Sequence variants of a minibinder against an ArsR family regulator

A lone arginine stands out among the alanines and leucines of a largely helical site on the target, an ArsR family transcriptional regulator from Pseudomonadota. A 64-residue minibinder meets this site with two helices and nearby loops. All structures and binding outcomes here come from computed models of the complex, not from measurements.

Target sequence: MDLTSSAKAAAALLRALANDRRLMILCELSAGEKTVGALEVAVGLRQSALSQHLAKLRREGLVSTRREAQHIYYQLSSAAALQVIETLAGLYCAPLQAGERQSGTGSPEETGRRGNDRNRKDRK

Starting binder: SGPEIGARRELYDDVRDFVKALAKLGRTREELYRIARKVLSIYGITDPEAIRVFEEMVDEVMDN

Modelled complex:
């Protein structure tokens, strides 16, 4: 029962991951549980579209929910999904991949990387 | 033989769709190979033919 059962489980995982927005949701959840509102901001989806993706992920067992008071938190609930996302995370969804670590060297007098980093007092 | 063939066929179709989604996210060919091998490894699929088929699908998606 290994090969046929394993192939079906792999297919179900891949179907759930076969969407760029669902991959982004899982990337966010790999860093910790999040509310729907936090996911909206992080993924750039409106709540209705986000909810459809979350429902699919939940049906496939990739995420689960936890209620605390009047908040619902989503979290990863599949070790397989986490392993896939971690393989991707070194390249894409690592937290602090650009901002914190780069500037952690702590001397940004090199602000002239593009020249248009702070001349925006002219916004109207 | 039919049931196993059907399950492998569904897996291959789903692999193609998954690779397309990753390509839309800007993943490189080498990243897609690593993910393919990771997924197969997670599910204990070590058959070299399955790995080659998956990598050929990566090539097809990236070349088209």
């Amino acid at each position: 029962m290994d090969l046929t059962s394993s192939a079906k489980a792999a297919a179900a995982l891949l179907r759930a991951l076969a969407n760029d927005r669902r991959l982004m949701i899982l990337c966010e959840l790999s860093a910790g549980e999040k509310t729907v509102g936090a996911l909206e901001v992080a993924v750039g989806l409106r709540q209705s579209a986000l909810s459809q993706h979350l429902a699919k992920l939940r049906r496939e067992g990739l995420v689960s929910t936890r209620r605390e008071a009047q908040h619902i938190y989503y979290q990863l609930s599949s070790a397989a999904a986490l392993q896939v996302i971690e393989t991707l995370a070194g390249l894409y969804c690592a937290p602090l991949q650009a901002g914190e670590r780069q500037s952690g060297t702590g001397s940004p007098e090199e602000t002239g990387r593009r020249g248009n980093d702070r001349n925006r007092k002219d916004r109207k | 033989s039919g049931p196993e063939i059907g399950a492998r066929r569904e897996l291959y179709d789903d692999v193609r769709d998954f690779v397309k989604a990753l390509a839309k996210l800007g993943r490189t060919r080498e990243e897609l190979y690593r993910i393919a091998r990771k997924v197969l490894s997670i599910y204990g699929i070590t058959d070299p033919e399955a790995i080659r088929v998956f990598e050929e699908m990566v090539d097809e998606v990236m070349d088209n």

In the starting model, binder helix 1 lays L11, V15, F18 and L22 along a nonpolar stretch that includes target A10, L14, L17 and L88, while binder D14 pairs with the arginine, target R15. Helix 2 sets I35 against target T87 and L88, and I42 against target A80 and Q83. Each mutant is made from, and compared with, the best design so far.

What happens when the binder takes R to N at position 8 and F to I at position 18?

Prediction: The mutant ranks worse, and its placement on the target is uncertain. In helix 1, R8 only grazes target L3, whereas F18 rests on target L14 and L17. The smaller isoleucine may fail to cover those leucines as the ring does, although the two substitutions cannot be judged separately.

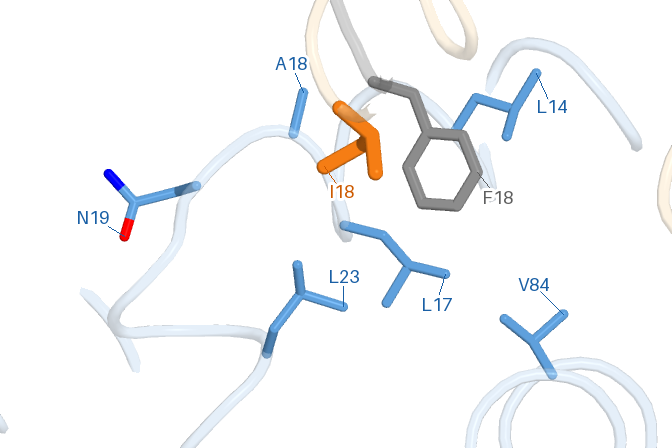
F to I at position 18, overlaid on the earlier pose, with the old side chain gray, the new one orange and target residues, including L14 and L17, blue. These views use one predicted model apiece and draw its polar contacts as dashes; the text follows the consensus of the predictions, so the two can differ.

How does the binder fare with L to F at position 11 and L to R at position 22?

Prediction: The effect is negative. Both helix 1 leucines originally meet nonpolar surface, L11 at target A7, A10 and A11, and L22 at target L23 and L88. The mutant has no reliable pose. A charge among leucines could be costly, and so could a bulky ring against the alanines.

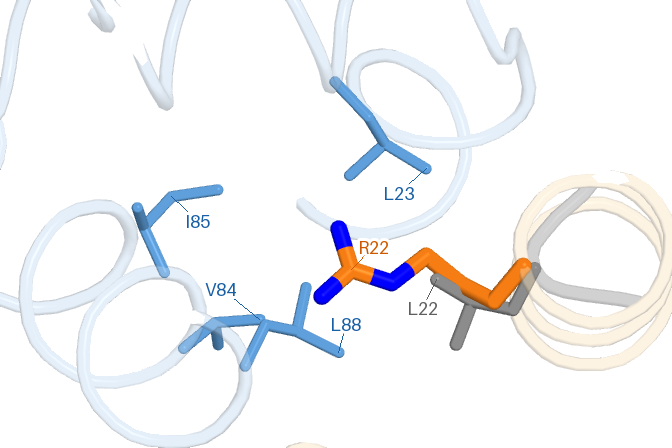
L to R at position 22, overlaid on the earlier pose near target L23 and L88.

What follows from I to V at position 42?

Prediction: The ranking hardly moves, so the starting design stays. Valine keeps this helix 2 position against target A80 and Q83 and also touches V84, while binder I35 shifts from target T87 to L91. A slightly smaller branched hydrophobic residue appears to serve equally well.

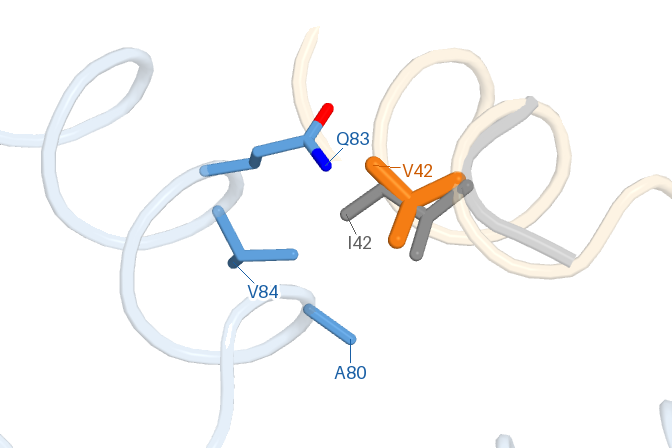
I to V at position 42, beside target A80, Q83 and V84.

Where does a mutant with E to I at position 31 and I to L at position 35 rank?

Prediction: It comes out about level and is not kept. In helix 2, position 31 still touches target L91, and position 35 still lies against target T87 and L88. Leucine preserves the size and nonpolar character of isoleucine, and removing the nearby charge brings no evident benefit in this pairing.

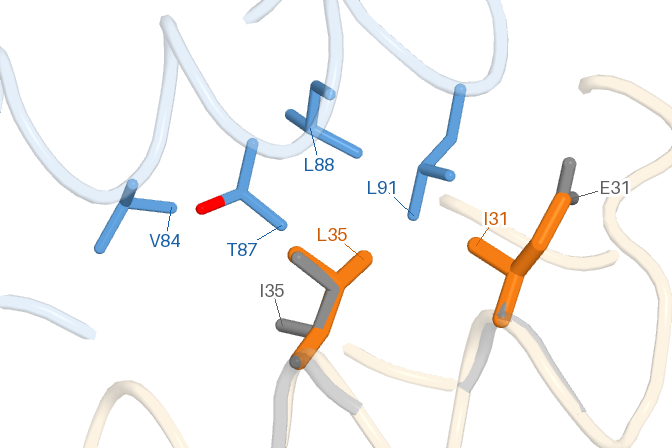
E to I at position 31 and I to L at position 35 near target T87, L88 and L91, with the old binder overlaid on the new pose.

What is the effect of A to I at position 21 together with I to K at position 42?

Prediction: The pair is expected to destabilize the complex. Beforehand, A21 in helix 1 sits against target loop residues A18 and N19, and binder I42 against target A80 and Q83. Afterward, no dependable arrangement emerges. Isoleucine might crowd the loop, or lysine might put charge where nonpolar packing is preferred.

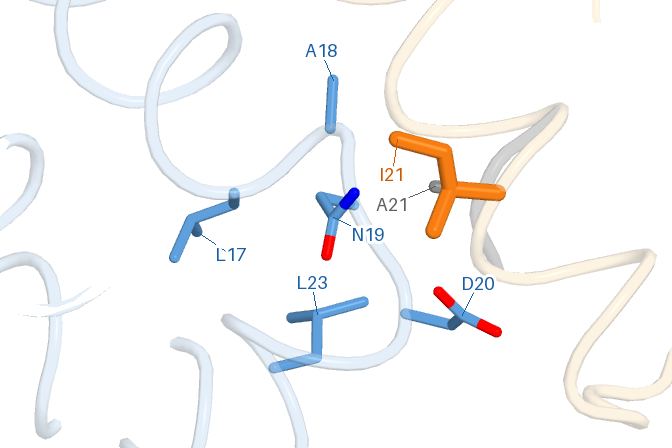
A to I at position 21, overlaid on the earlier pose near target A18 and N19.

How does R to D at position 27 affect the design?

Prediction: There is little change, and arginine stays. From the loop between the binder's helices, R27 leans on target L91 and Y92. Aspartate gives up L91 but keeps Y92 and forms a hydrogen bond with it. Tolerance of this reversal suggests that the position needs no positive charge.

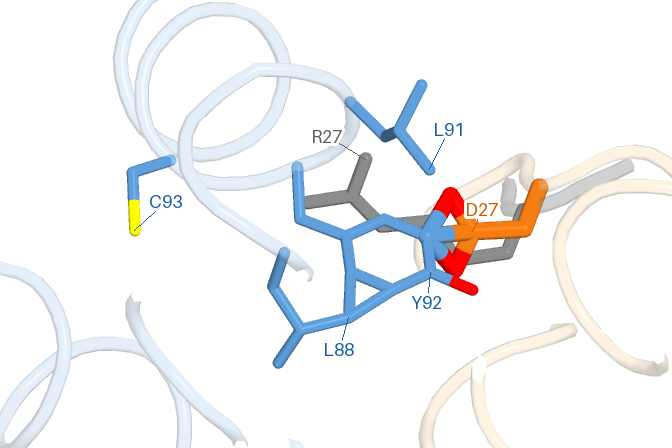
R to D at position 27, beside target L91 and Y92.

What comes of I to S at position 35 and I to K at position 45?

Prediction: This mutant comes out behind and cannot be positioned with confidence. The original I35 in helix 2 covers target T87 and L88, and I45 in the following loop touches target S6. Both replacements are polar, so lost hydrophobic packing is a plausible cause, at either position or both.

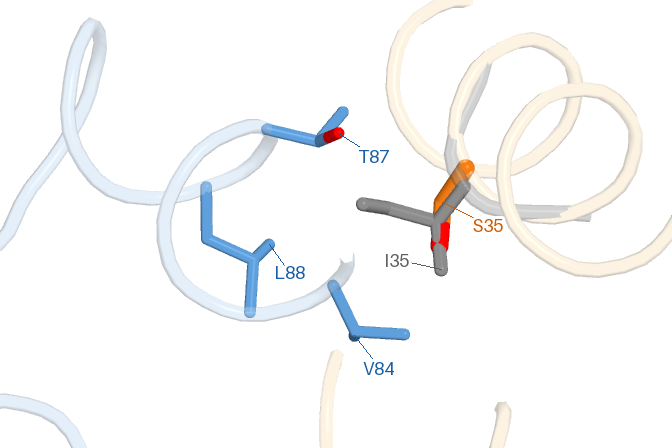
I to S at position 35, overlaid on the earlier pose near target V84, T87 and L88.

How does the binder respond to A to V at position 21 and R to M at position 27?

Prediction: The effect is strongly positive, and this becomes the best design so far. V21 meets target A18 and N19 as alanine does, but offers more nonpolar surface. In the loop, M27 keeps target Y92 and exchanges L91 for L88. Snugger hydrophobic packing may explain the gain, though neither substitution is tested alone. Both carry forward.

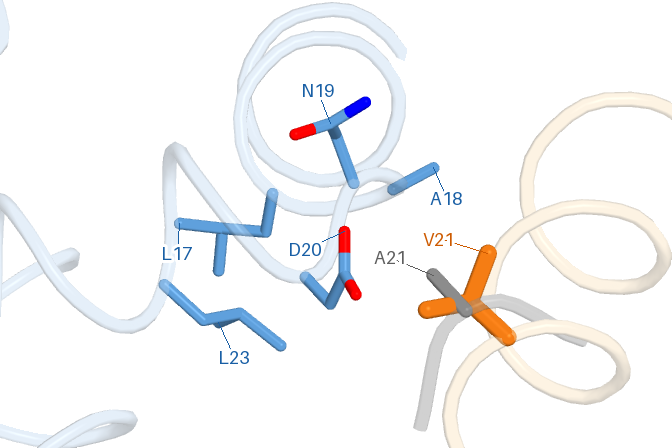
A to V at position 21, beside target A18 and N19.

What happens with F to M at position 18 and I to F at position 45?

Prediction: The mutant ranks far worse. In the best design so far, F18 spans target L14, L17 and A18, and methionine loses the A18 contact. In the loop, F45 touches target A7 as well as S6. A flexible chain may be a poor stand-in for the broad ring at position 18, as the isoleucine mutant also hints, but F45 could share the responsibility.

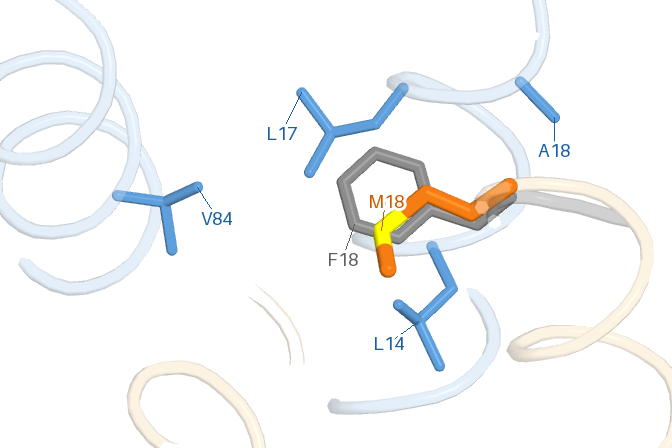
F to M at position 18, beside target L14, L17 and A18.

Where do L to K at position 22 and I to N at position 42 leave the design?

Prediction: It falls far behind, with no trustworthy model of how it binds. The substitutions remove a leucine from target L88 and an isoleucine from target A80 and Q83. Putting polar groups into packing sites on both binder helices probably costs favorable interactions with water, consistent with the earlier charged replacements there.

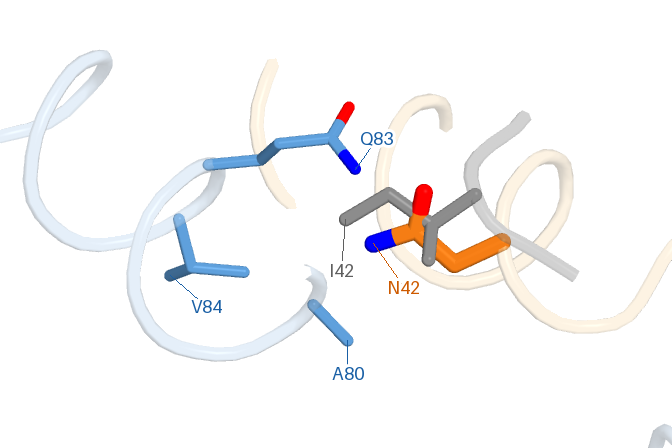
I to N at position 42, overlaid on the earlier pose near target A80, Q83 and V84.

What is the result of E to H at position 4 and L to F at position 25?

Prediction: The computed effect is negative. Early in helix 1, E4 brushes target L3 and T4, while histidine holds no consistent contact. At the other end, L25 only skims target D20, L23 and Y92, whereas phenylalanine settles against D20, L23 and L96. That fuller packing does not explain the decline.

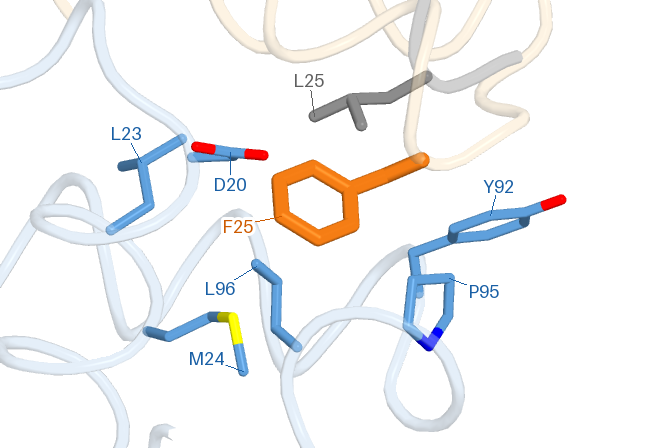
L to F at position 25, beside target D20, L23, Y92 and L96.

How does a mutant with R to L at position 8 and M to A at position 27 compare?

Prediction: It comes out ahead and becomes the best design so far. In helix 1, position 8 goes from grazing target L3 to having no stable partner. In the loop, alanine retains target Y92 but loses L88. These contacts offer no clear reason for the gain, though they suggest that a long side chain at position 27 is dispensable.

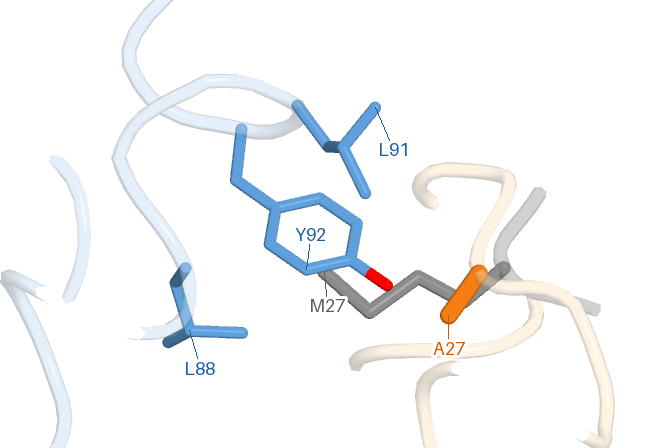
M to A at position 27, beside target L88, L91 and Y92.

What does V to M at position 15 do?

Prediction: It is expected to stabilize the complex greatly, and it carries forward. From helix 1, valine scarcely reaches target L14, while methionine lies against it. Binder A7 also gains contact with target K8. As the only substitution, methionine earns the credit, probably because its longer, flexible nonpolar chain fills space that valine leaves open.

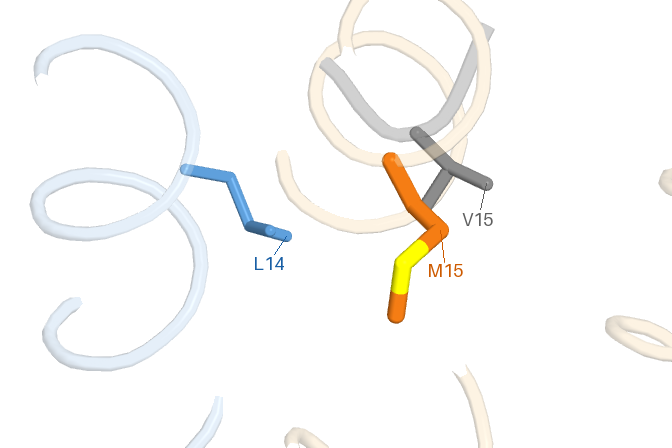
V to M at position 15, beside target L14.

What follows from A to D at position 7 and I to F at position 42?

Prediction: The mutant ranks worse. In helix 1, A7 touches target T4 and K8, and aspartate forms a hydrogen bond to T4 but loses K8. F42 adds target A79 to A80 and Q83. Binder L8, which touches target L3 in the best design so far, loses that contact. The new charge or the larger ring may disturb the fit.

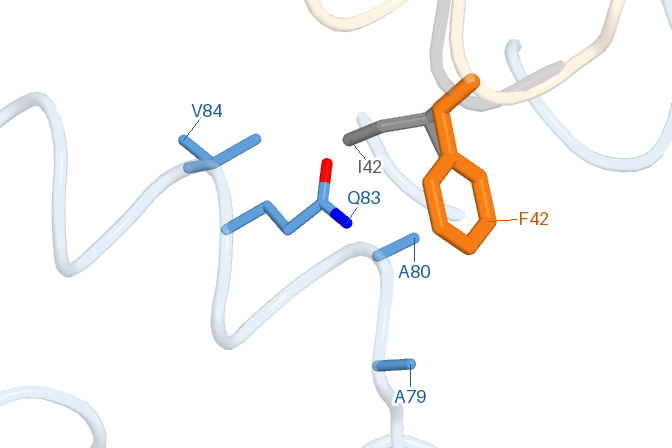
I to F at position 42, beside target A79, A80 and Q83.

How does the binder fare with D to E at position 14?

Prediction: The effect is roughly neutral, so aspartate remains. Either acid in helix 1 rests against target A11 and R15 and forms a salt bridge with the arginine. Binder F18 loses a contact it now has with target V84. The charge pair seems to accommodate either side chain length.

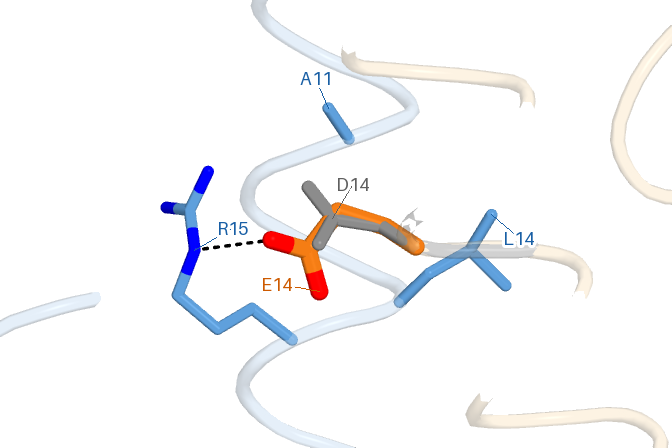
D to E at position 14, beside target A11 and R15.

What is the effect of P to E at position 3 and L to M at position 25?

Prediction: The mutant ranks about the same and is not kept. Near the start of helix 1, glutamate meets target T4, which proline only brushes. M25 lies against target D20 and Y92 as leucine does, and binder F18 again loses target V84. Methionine appears to be a comparable nonpolar partner here.

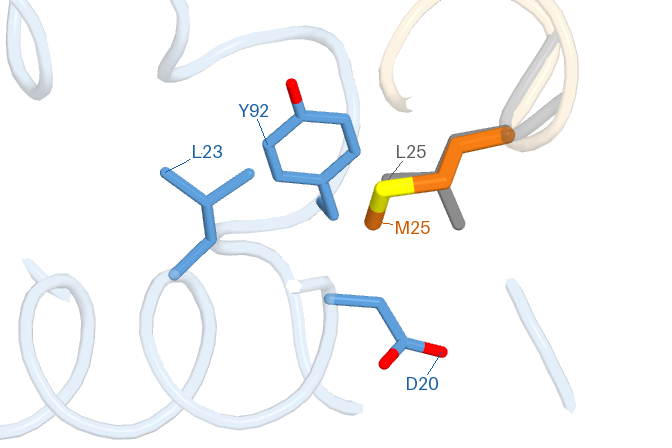
L to M at position 25 near target D20 and Y92, with the old binder overlaid on the new pose.

The best design overall ranks far better than the start in the prediction, and its interface is modelled with confidence. It carries R to L at position 8, V to M at position 15, A to V at position 21 and R to A at position 27.

Final binder: SGPEIGALRELYDDMRDFVKVLAKLGATREELYRIARKVLSIYGITDPEAIRVFEEMVDEVMDN

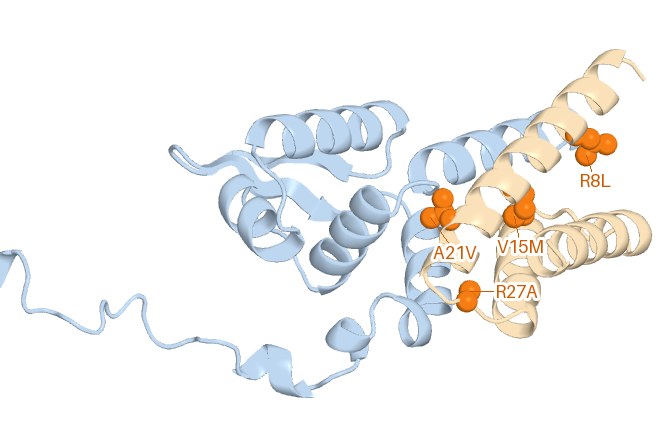
The final complex, with the target pale blue, the binder pale orange and side chains that differ from the start as orange spheres.

The predictions favor a continuous nonpolar face on binder helix 1. The clearest preference is for methionine at position 15, long enough to reach target L14. Around it, the favored design has leucine at 11 against the target's alanines, phenylalanine at 18 across target L14, L17 and A18, and leucine at 22 against target L88. Either acid at 14 can pair with target R15. Valine at 21, leucine at 8 and alanine at 27 are also favored, although each is supported only as part of a pair.

On helix 2, the predictions favor medium-sized hydrophobic residues: isoleucine or leucine at 35 against target T87 and L88, and isoleucine or valine at 42 against target A80 and Q83. Binder V39 and Y43 also line the interface but are never varied. The choices to avoid, all inferred from paired substitutions, are chiefly charged or polar residues at 22, 35 and 42, loss of the ring at 18, and extra bulk such as isoleucine at 21 or phenylalanine at 25 or 42.